The binder covered a largely helical face of its target, an anti-sigma factor antagonist from Cyanobacteriota. On this face, a patch of leucine, isoleucine, valine and methionine side chains was bordered by polar and charged residues. The binder was a 70-residue minibinder that met the surface with two helices.

Target sequence: MNQNIKIIQLTGILDGTQADQLRNEVSQCLTTGARCVLIDFQDVTFMDSSGLAALITAVRLIHDQGKKLYLCSVNQQVKMLLELTSMDRIFRIFADQEEFLTQAKDEPSS

Starting binder sequence: DDEDESDELEAMFRDARDRLRREIRAFRRKIERMWEGNDDSSDEEIRRLIRMLEFLKRVLEVLDELLEDD

A model of the two together, with the target as the first chain:
Amino acid sequence: MNQNIKIIQLTGILDGTQADQLRNEVSQCLTTGARCVLIDFQDVTFMDSSGLAALITAVRLIHDQGKKLYLCSVNQQVKMLLELTSMDRIFRIFADQEEFLTQAKDEPSS
Amino acid sequence: DDEDESDELEAMFRDARDRLRREIRAFRRKIERMWEGNDDSSDEEIRRLIRMLEFLKRVLEVLDELLEDD
């Protein structure tokens, strides 16, 4: 089984509690050998500043290990918050998991 | 090349921090003008702007911490 990609699915409100869970899941991914992490926002309805802080920390940690972080399925409210904070310039965002996986096939890491 | 990506991410964070500082100043000036103008805006609009400003300031604190400590 090829485990180059680890998918983290979030749900509900990305707040301080789920931010701690996200931090733990990212840390576990860094020990599993995955080269890419995809965070799926399909079931996320809202994000507060603690949630965004966790995403910012996650992208730093993942890049420090030579890996890549991607997002998908963000809703309009989450997208607006990323734009207001200029984080949309840092995160690579796909429409959904299917688009991400299609793009991953076309761009193998060297 | 990994060094180039790490340097690029830090530069992107510093650029984002600079842009965020400008957004925060712009939000503060907008709220100040609404107060001074004795405006027709509802308390709801003012509270929404203040809540957004608080959000921006918290994100700025995160960027400051991330860029100042290693």

Each trial applied mutations to the parent sequence, meaning the best binder found up to that point. Every structure, and every gain, loss or lack of change in binding, was a computational estimate rather than a measurement.

Trial 1 changed F to S at position 13 and L to A at position 66. Binder F13 had rested against target I56, V59, R60 and I90, while binder L66 had touched target I56 and R60 and hydrogen-bonded to that arginine through its backbone. The mutations were predicted to weaken binding severely. The variant could not be placed reliably on the target, probably because the small side chains left too much hydrophobic surface uncovered.

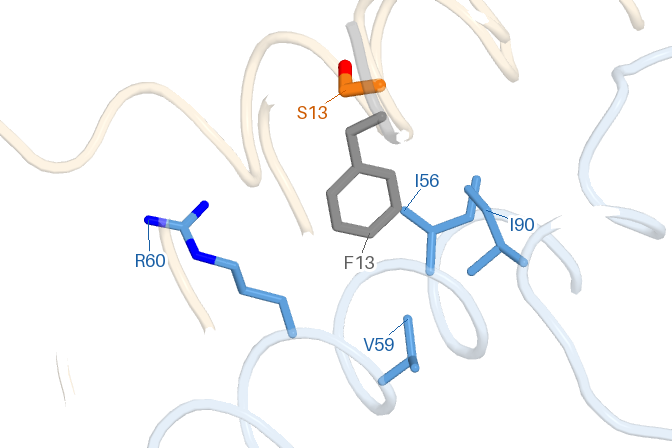
F to S at position 13, overlaid on the parent's pose near target I56, V59, R60 and I90, with the old side chain gray, the new one orange and target residues blue. In every panel, a dashed line is a polar contact in that particular model; the text follows the consensus of the predictions, so the two can differ.

Trial 2 changed R to Q at position 19, L to A at position 20 and L to V at position 63. Binder R19 had lain against target S86 and the like-charged R89, L20 against target T85, and L63 against target I56 and M87. In predicted binding, this made the binder far inferior to the parent sequence. Binder Q19 kept target S86, A20 had no lasting contact, V63 only grazed the leucine's partners, and binder E5 lost its salt bridge to target K68. Thinner packing at position 63 may have outweighed any relief of charge repulsion.

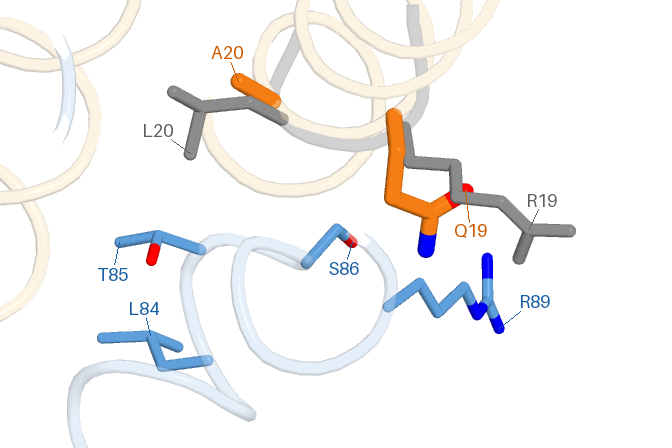
R to Q at position 19 and L to A at position 20, with target L84, T85, S86 and R89.

Trial 3 changed E to S at position 5, L to G at position 20 and R to D at position 58. Binder E5 had formed a salt bridge with target K68, L20 had touched target T85, and R58 had touched target S49. In this variant, modelled recognition of the target was better, and it became the parent sequence. Binder S5 made a backbone hydrogen bond to target H63, and D58 hydrogen-bonded to target S49, whose hydroxyl suited a short carboxylate. These bonds plausibly outweighed the losses: binder G20 made no steady contact, V62 left target I56, and L66 stopped packing against target R60.

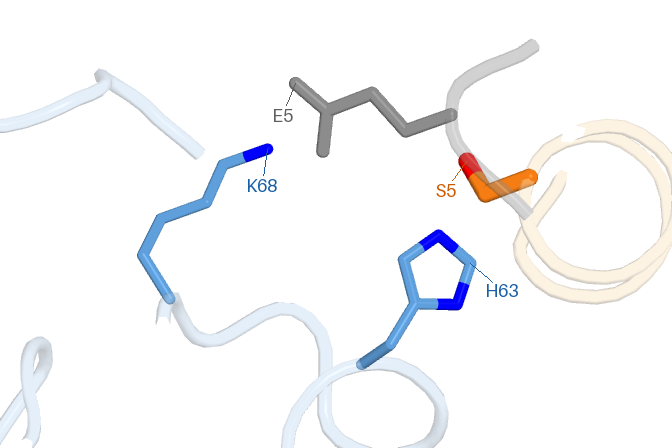
E to S at position 5, with target H63 and K68.

Trial 4 changed F to L at position 13 and L to N at position 63. Binder F13 had covered target I56, V59, R60 and I90, and L63 had met target I56 and M87. What followed for computed binding was a large impairment. No dependable binding arrangement emerged, and a smaller side chain together with a polar amide presumably matched this nonpolar patch poorly.

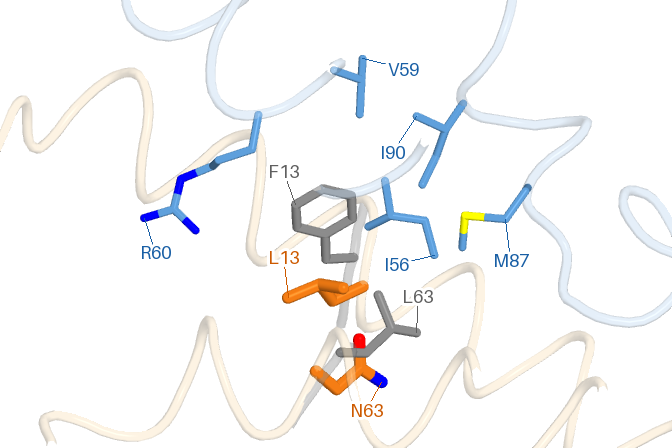
F to L at position 13 and L to N at position 63, overlaid on the parent's pose, with target I56, V59, R60, M87 and I90.

Trial 5 changed L to N at position 9, F to V at position 55 and L to W at position 63. Binder L9 had touched target R60 and H63, F55 had spanned target D48, S49, L52, L81 and T85, and L63 had met target I56 and M87. The mutations were expected to leave the binder holding the target far less tightly. Its placement became uncertain. Valine probably could not fill the space of the ring, and tryptophan may have crowded its site.

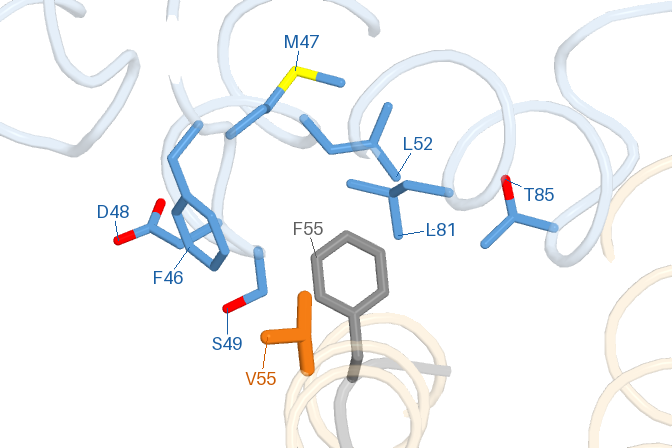
F to V at position 55, with target F46, M47, D48, S49, L52, L81 and T85.

Trial 6 changed L to G at position 9, F to V at position 27 and V to A at position 62. Binder L9 had leaned on target R60 and H63, F27 on target L84, and V62 on target A53. The mutations greatly weakened predicted binding. No convincing complex was obtained, perhaps because all three removed nonpolar bulk and glycine also loosened the first helix.

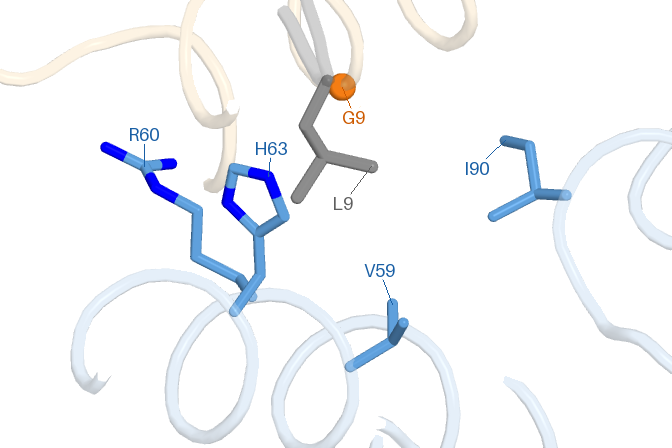
L to G at position 9, overlaid on the parent's pose, with target V59, R60, H63 and I90.

Trial 7 changed L to K at position 56 and V to A at position 59, both in the second helix. Binder L56 had touched target T85, and binder V59 had touched target L52 and T85. For binding, the pair was computed to be much inferior to the parent sequence. Binder K56 lay against target L84 and hydrogen-bonded to its backbone, and binder V62 regained target I56. However, binder A59 kept only target T85, and F27 lost target L84. The new contacts apparently did not repay the lost hydrophobic packing.

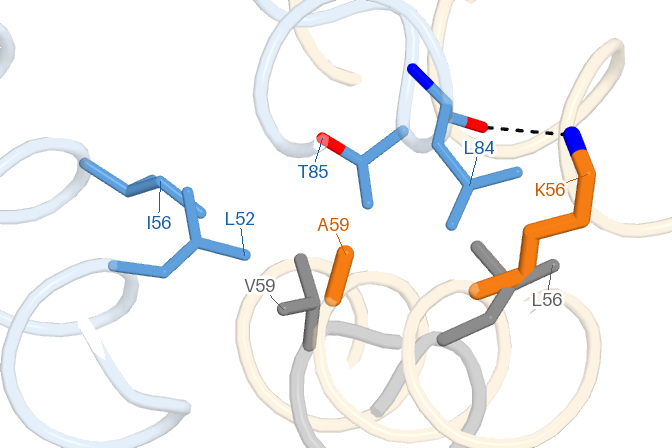
L to K at position 56 and V to A at position 59, with target L52, I56, L84 and T85.

Trial 8 changed F to L at position 13, D to S at position 39 and F to A at position 55. Binder F13 had occupied the patch around target I56 and I90, and F55 the patch around target L52 and L81, while D39 sat in a loop without steady target contact. Predicted recognition of the target was far poorer. The variant found no well-defined position, most likely because both aromatic rings were gone.

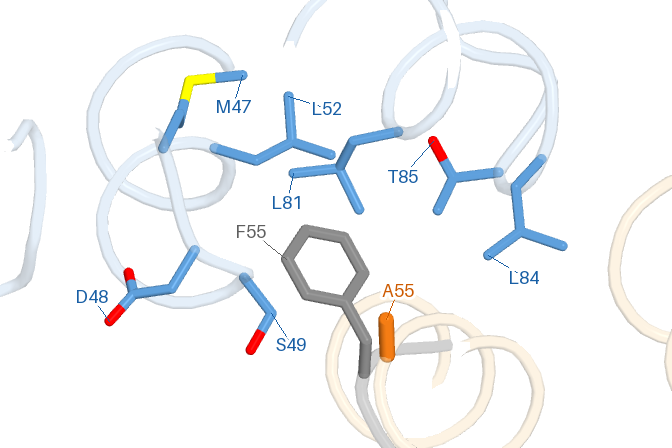
F to A at position 55, with target M47, D48, S49, L52, L81, L84 and T85.

Trial 9 changed E to K at position 23 and V to I at position 59. Binder E23 had made no lasting contact, and binder V59 had touched target L52 and T85. The predicted consequence for binding was enhancement, and both mutations entered the parent sequence. Binder K23 hydrogen-bonded to the backbone of target E83 and L84, while I59 kept the valine's partners and added target S49 and I56. Either could have helped, since lysine suits exposed carbonyls near a helix end and isoleucine extends valine's branched shape by one carbon.

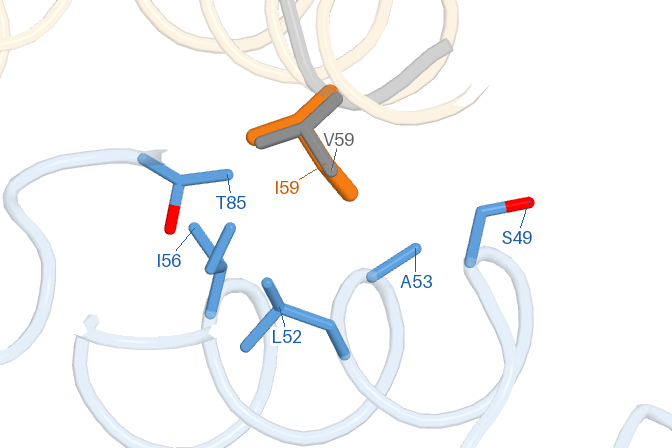
V to I at position 59, with target S49, L52, A53, I56 and T85.

Trial 10 changed S to L at position 6 and A to L at position 16. Binder S6 had only brushed target H63 and D64, and A16 had skimmed target T85, S86 and M87. As modelled, this left the binder binding less tightly. Binder L6 remained marginal, L16 pressed against target S86, M87 and I90, and K23 gained a hydrogen bond to target S86, but F13 lost target R60. The bulky leucine may have nudged F13, a helical turn away, out of its best fit.

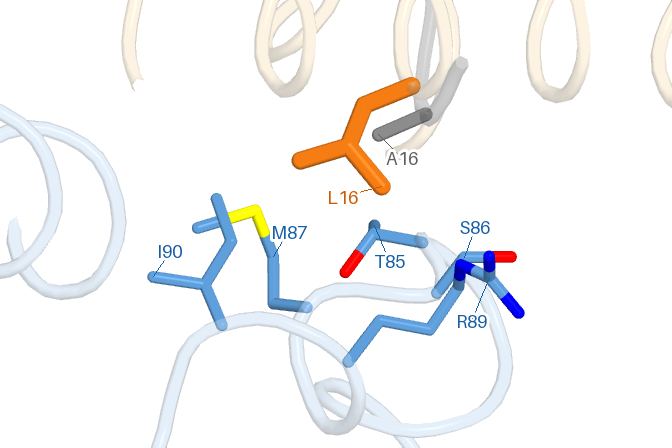
A to L at position 16, with target T85, S86, M87, R89 and I90.

Trial 11 changed D to P at position 2 and M to Q at position 52. Binder D2 had lacked a steady target partner, and M52 had rested on target L84. The mutations had essentially no effect on predicted binding and were not kept. Binder P2 stayed free, Q52 grazed target M80 and L84, and F55 picked up target L84, possibly making up for the methionine.

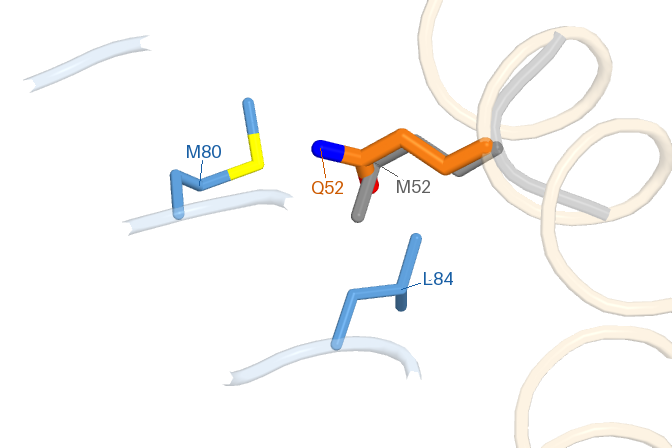
M to Q at position 52, with target M80 and L84.

Trial 12 changed A to V at position 16 and K to M at position 30. Binder A16 had lightly touched target T85, S86 and M87, and K30 had made no regular contact. In computed binding, the variant was on par with the parent sequence, which was retained. Binder V16 met target S86 and I90, K23 hydrogen-bonded to target S86, and M30 stayed unengaged. Binder L63 lost target M87, so gains and losses seemed to cancel.

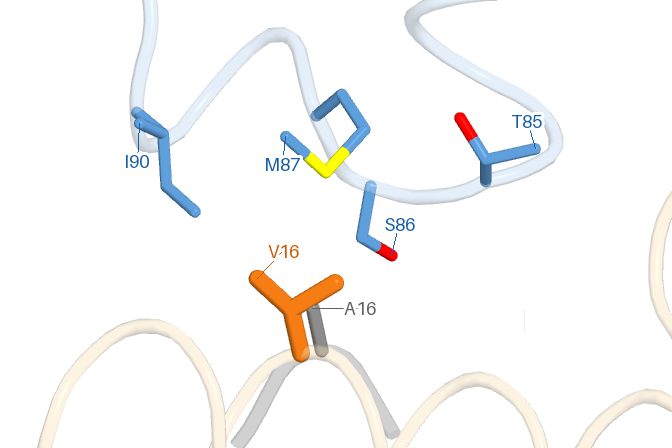
A to V at position 16, with target T85, S86, M87 and I90.

Trial 13 changed M to L at position 12 and A to V at position 16. Binder M12 had lain on target I90, with A16 at the edge of target T85, S86 and M87. Modelled recognition was intact but no better, so the parent sequence stayed. Binder L12 kept target I90, and V16 came with the same gains and loss as in trial 12. Leucine appeared to be an adequate nonpolar substitute for methionine.

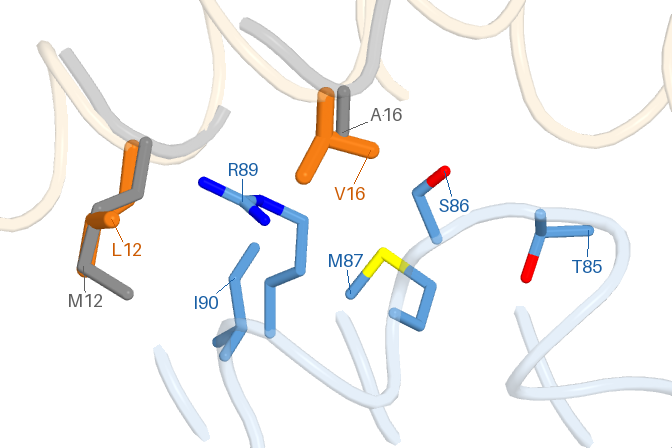
M to L at position 12 and A to V at position 16, with target T85, S86, M87, R89 and I90.

Trial 14 changed I to M at position 59 and V to E at position 62. Binder I59 had contacted target S49, L52, I56 and T85, and V62 had contacted target A53. A severe impairment of predicted binding followed. Binder M59 kept only target L52 and T85, E62 stayed against target A53, and D58 no longer packed against target S49, although binder F13 gained target M87 and L66 gained target I56. Flexible methionine probably filled the site less well, and a carboxylate beside alanine may have lost water without gaining a partner.

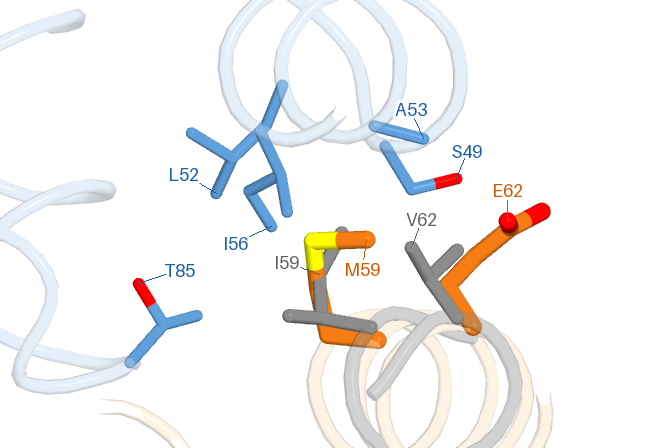
I to M at position 59 and V to E at position 62, with target S49, L52, A53, I56 and T85.

Trial 15 changed L to F at position 9 and F to K at position 13. Binder L9 had touched target H63, and F13 had sat among target I56, V59, R60 and I90. The variant was predicted to bind much less tightly. No trustworthy bound structure resulted. Lysine would have put a positive charge on a hydrophobic patch beside target R60, a likely cause, though the new ring at position 9 could have contributed.

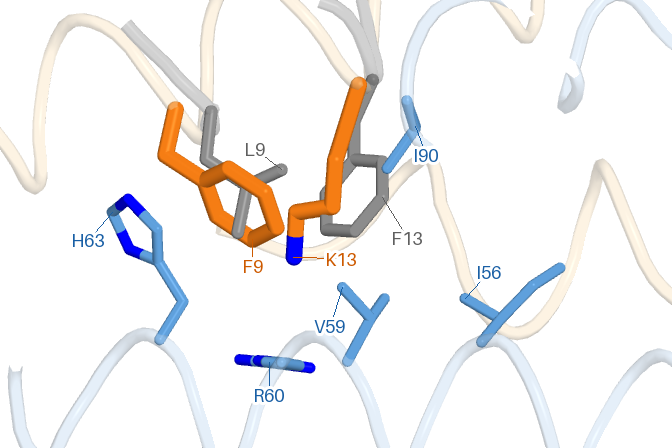
L to F at position 9 and F to K at position 13, with target I56, V59, R60, H63 and I90.

Trial 16 changed D to P at position 2, S to R at position 6 and F to Y at position 27. Binder D2 had made no steady contact, S6 had brushed target H63 and D64, and F27 had rested on target L84. The mutations had no clear effect on computed binding and were set aside. Binder P2 remained free, Y27 kept target L84, and R6 came near the like-charged target R60. Tyrosine preserved the ring, and water may have screened the repulsion at this edge.

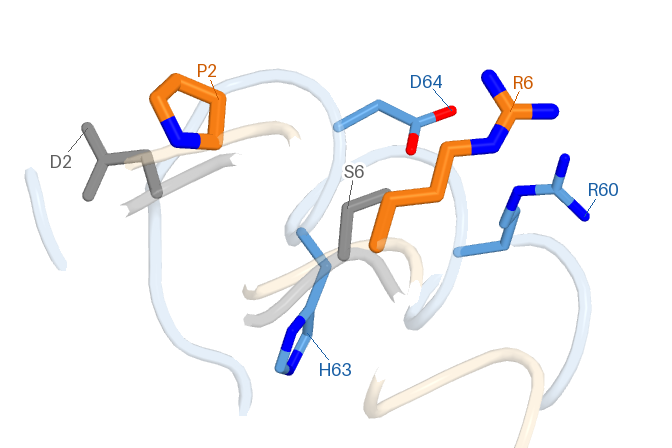
D to P at position 2 and S to R at position 6, with target R60, H63 and D64.

Trial 17 changed A to V at position 16, F to R at position 27 and F to M at position 55. Binder A16 had skimmed target T85, S86 and M87, F27 had touched target L84, and F55 had spanned target D48, S49, L52, L81 and T85. In expected binding, the result was inferior to the parent sequence. Binder M55 reached only target S49 and L84, R27 just grazed target L84, and V62 gained target I56. The contact changes seen earlier with V16 recurred. Since that valine had been tolerated twice, the lost rings were the likelier cause.

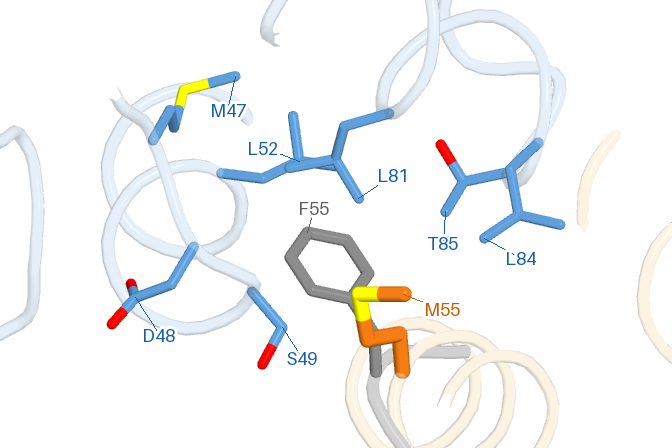
F to M at position 55, with target M47, D48, S49, L52, L81, L84 and T85.

Trial 18 changed L to M at position 9, F to K at position 55 and L to S at position 66. Binder L9 had touched target H63, F55 had filled the site around target L52 and L81, and the backbone of L66 had hydrogen-bonded to target R60. In this variant, predicted recognition was far poorer. Its position on the target could not be settled, plausibly because a charged lysine could not replace an aromatic ring among leucines.

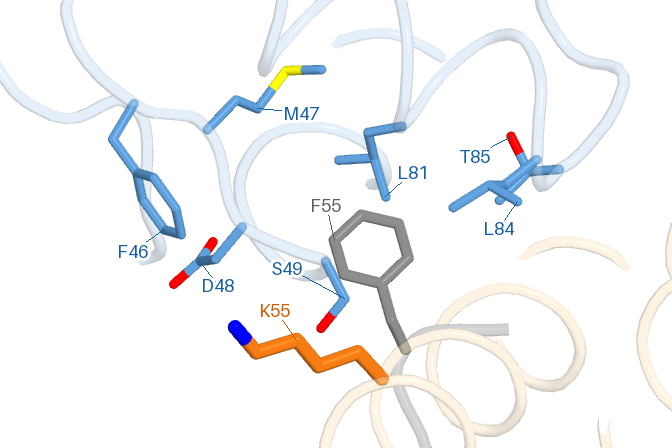
F to K at position 55, with target F46, M47, D48, S49, L81, L84 and T85.

The best design overall came from trial 9. It was predicted to bind better than the starting binder, with a confidently modelled interface. It carried E to S at position 5, L to G at position 20, E to K at position 23, R to D at position 58 and V to I at position 59.

Final binder sequence: DDEDSSDELEAMFRDARDRGRRKIRAFRRKIERMWEGNDDSSDEEIRRLIRMLEFLKDILEVLDELLEDD

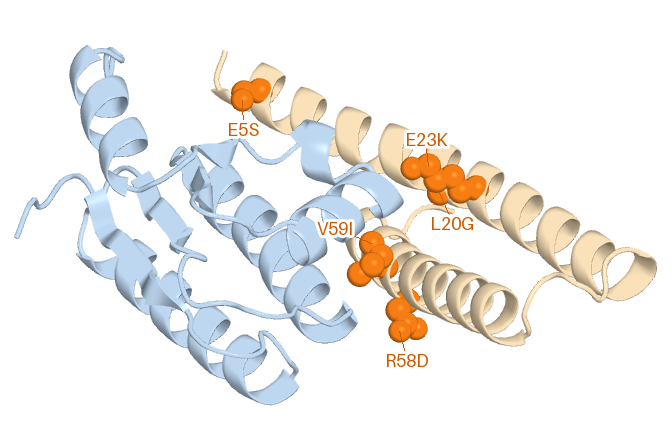
The final complex, with the target pale blue, the binder pale orange and the side chains that differ from the start as orange spheres.

Because mutations always came in groups, the needs of single positions remained inferences. The predictions favored two phenylalanine anchors, binder F13 over target I56, V59, R60 and I90, and binder F55 over target D48, S49, L52, L81 and T85. Around these, they favored isoleucine at binder position 59, leucine at 63, valine at 62, an aromatic ring at 27 and nonpolar side chains at 9, 12 and 56. At the rim, they favored hydrogen bonds from binder S5 to target H63, D58 to target S49, and K23 to the backbone of target E83 and L84. Binder positions 2, 30 and 52 tolerated the substitutions tried. The predictions argued against shrinking either anchor, placing charged or polar groups on the hydrophobic patch, using alanine or methionine at position 59, and going beyond the size of valine at position 16.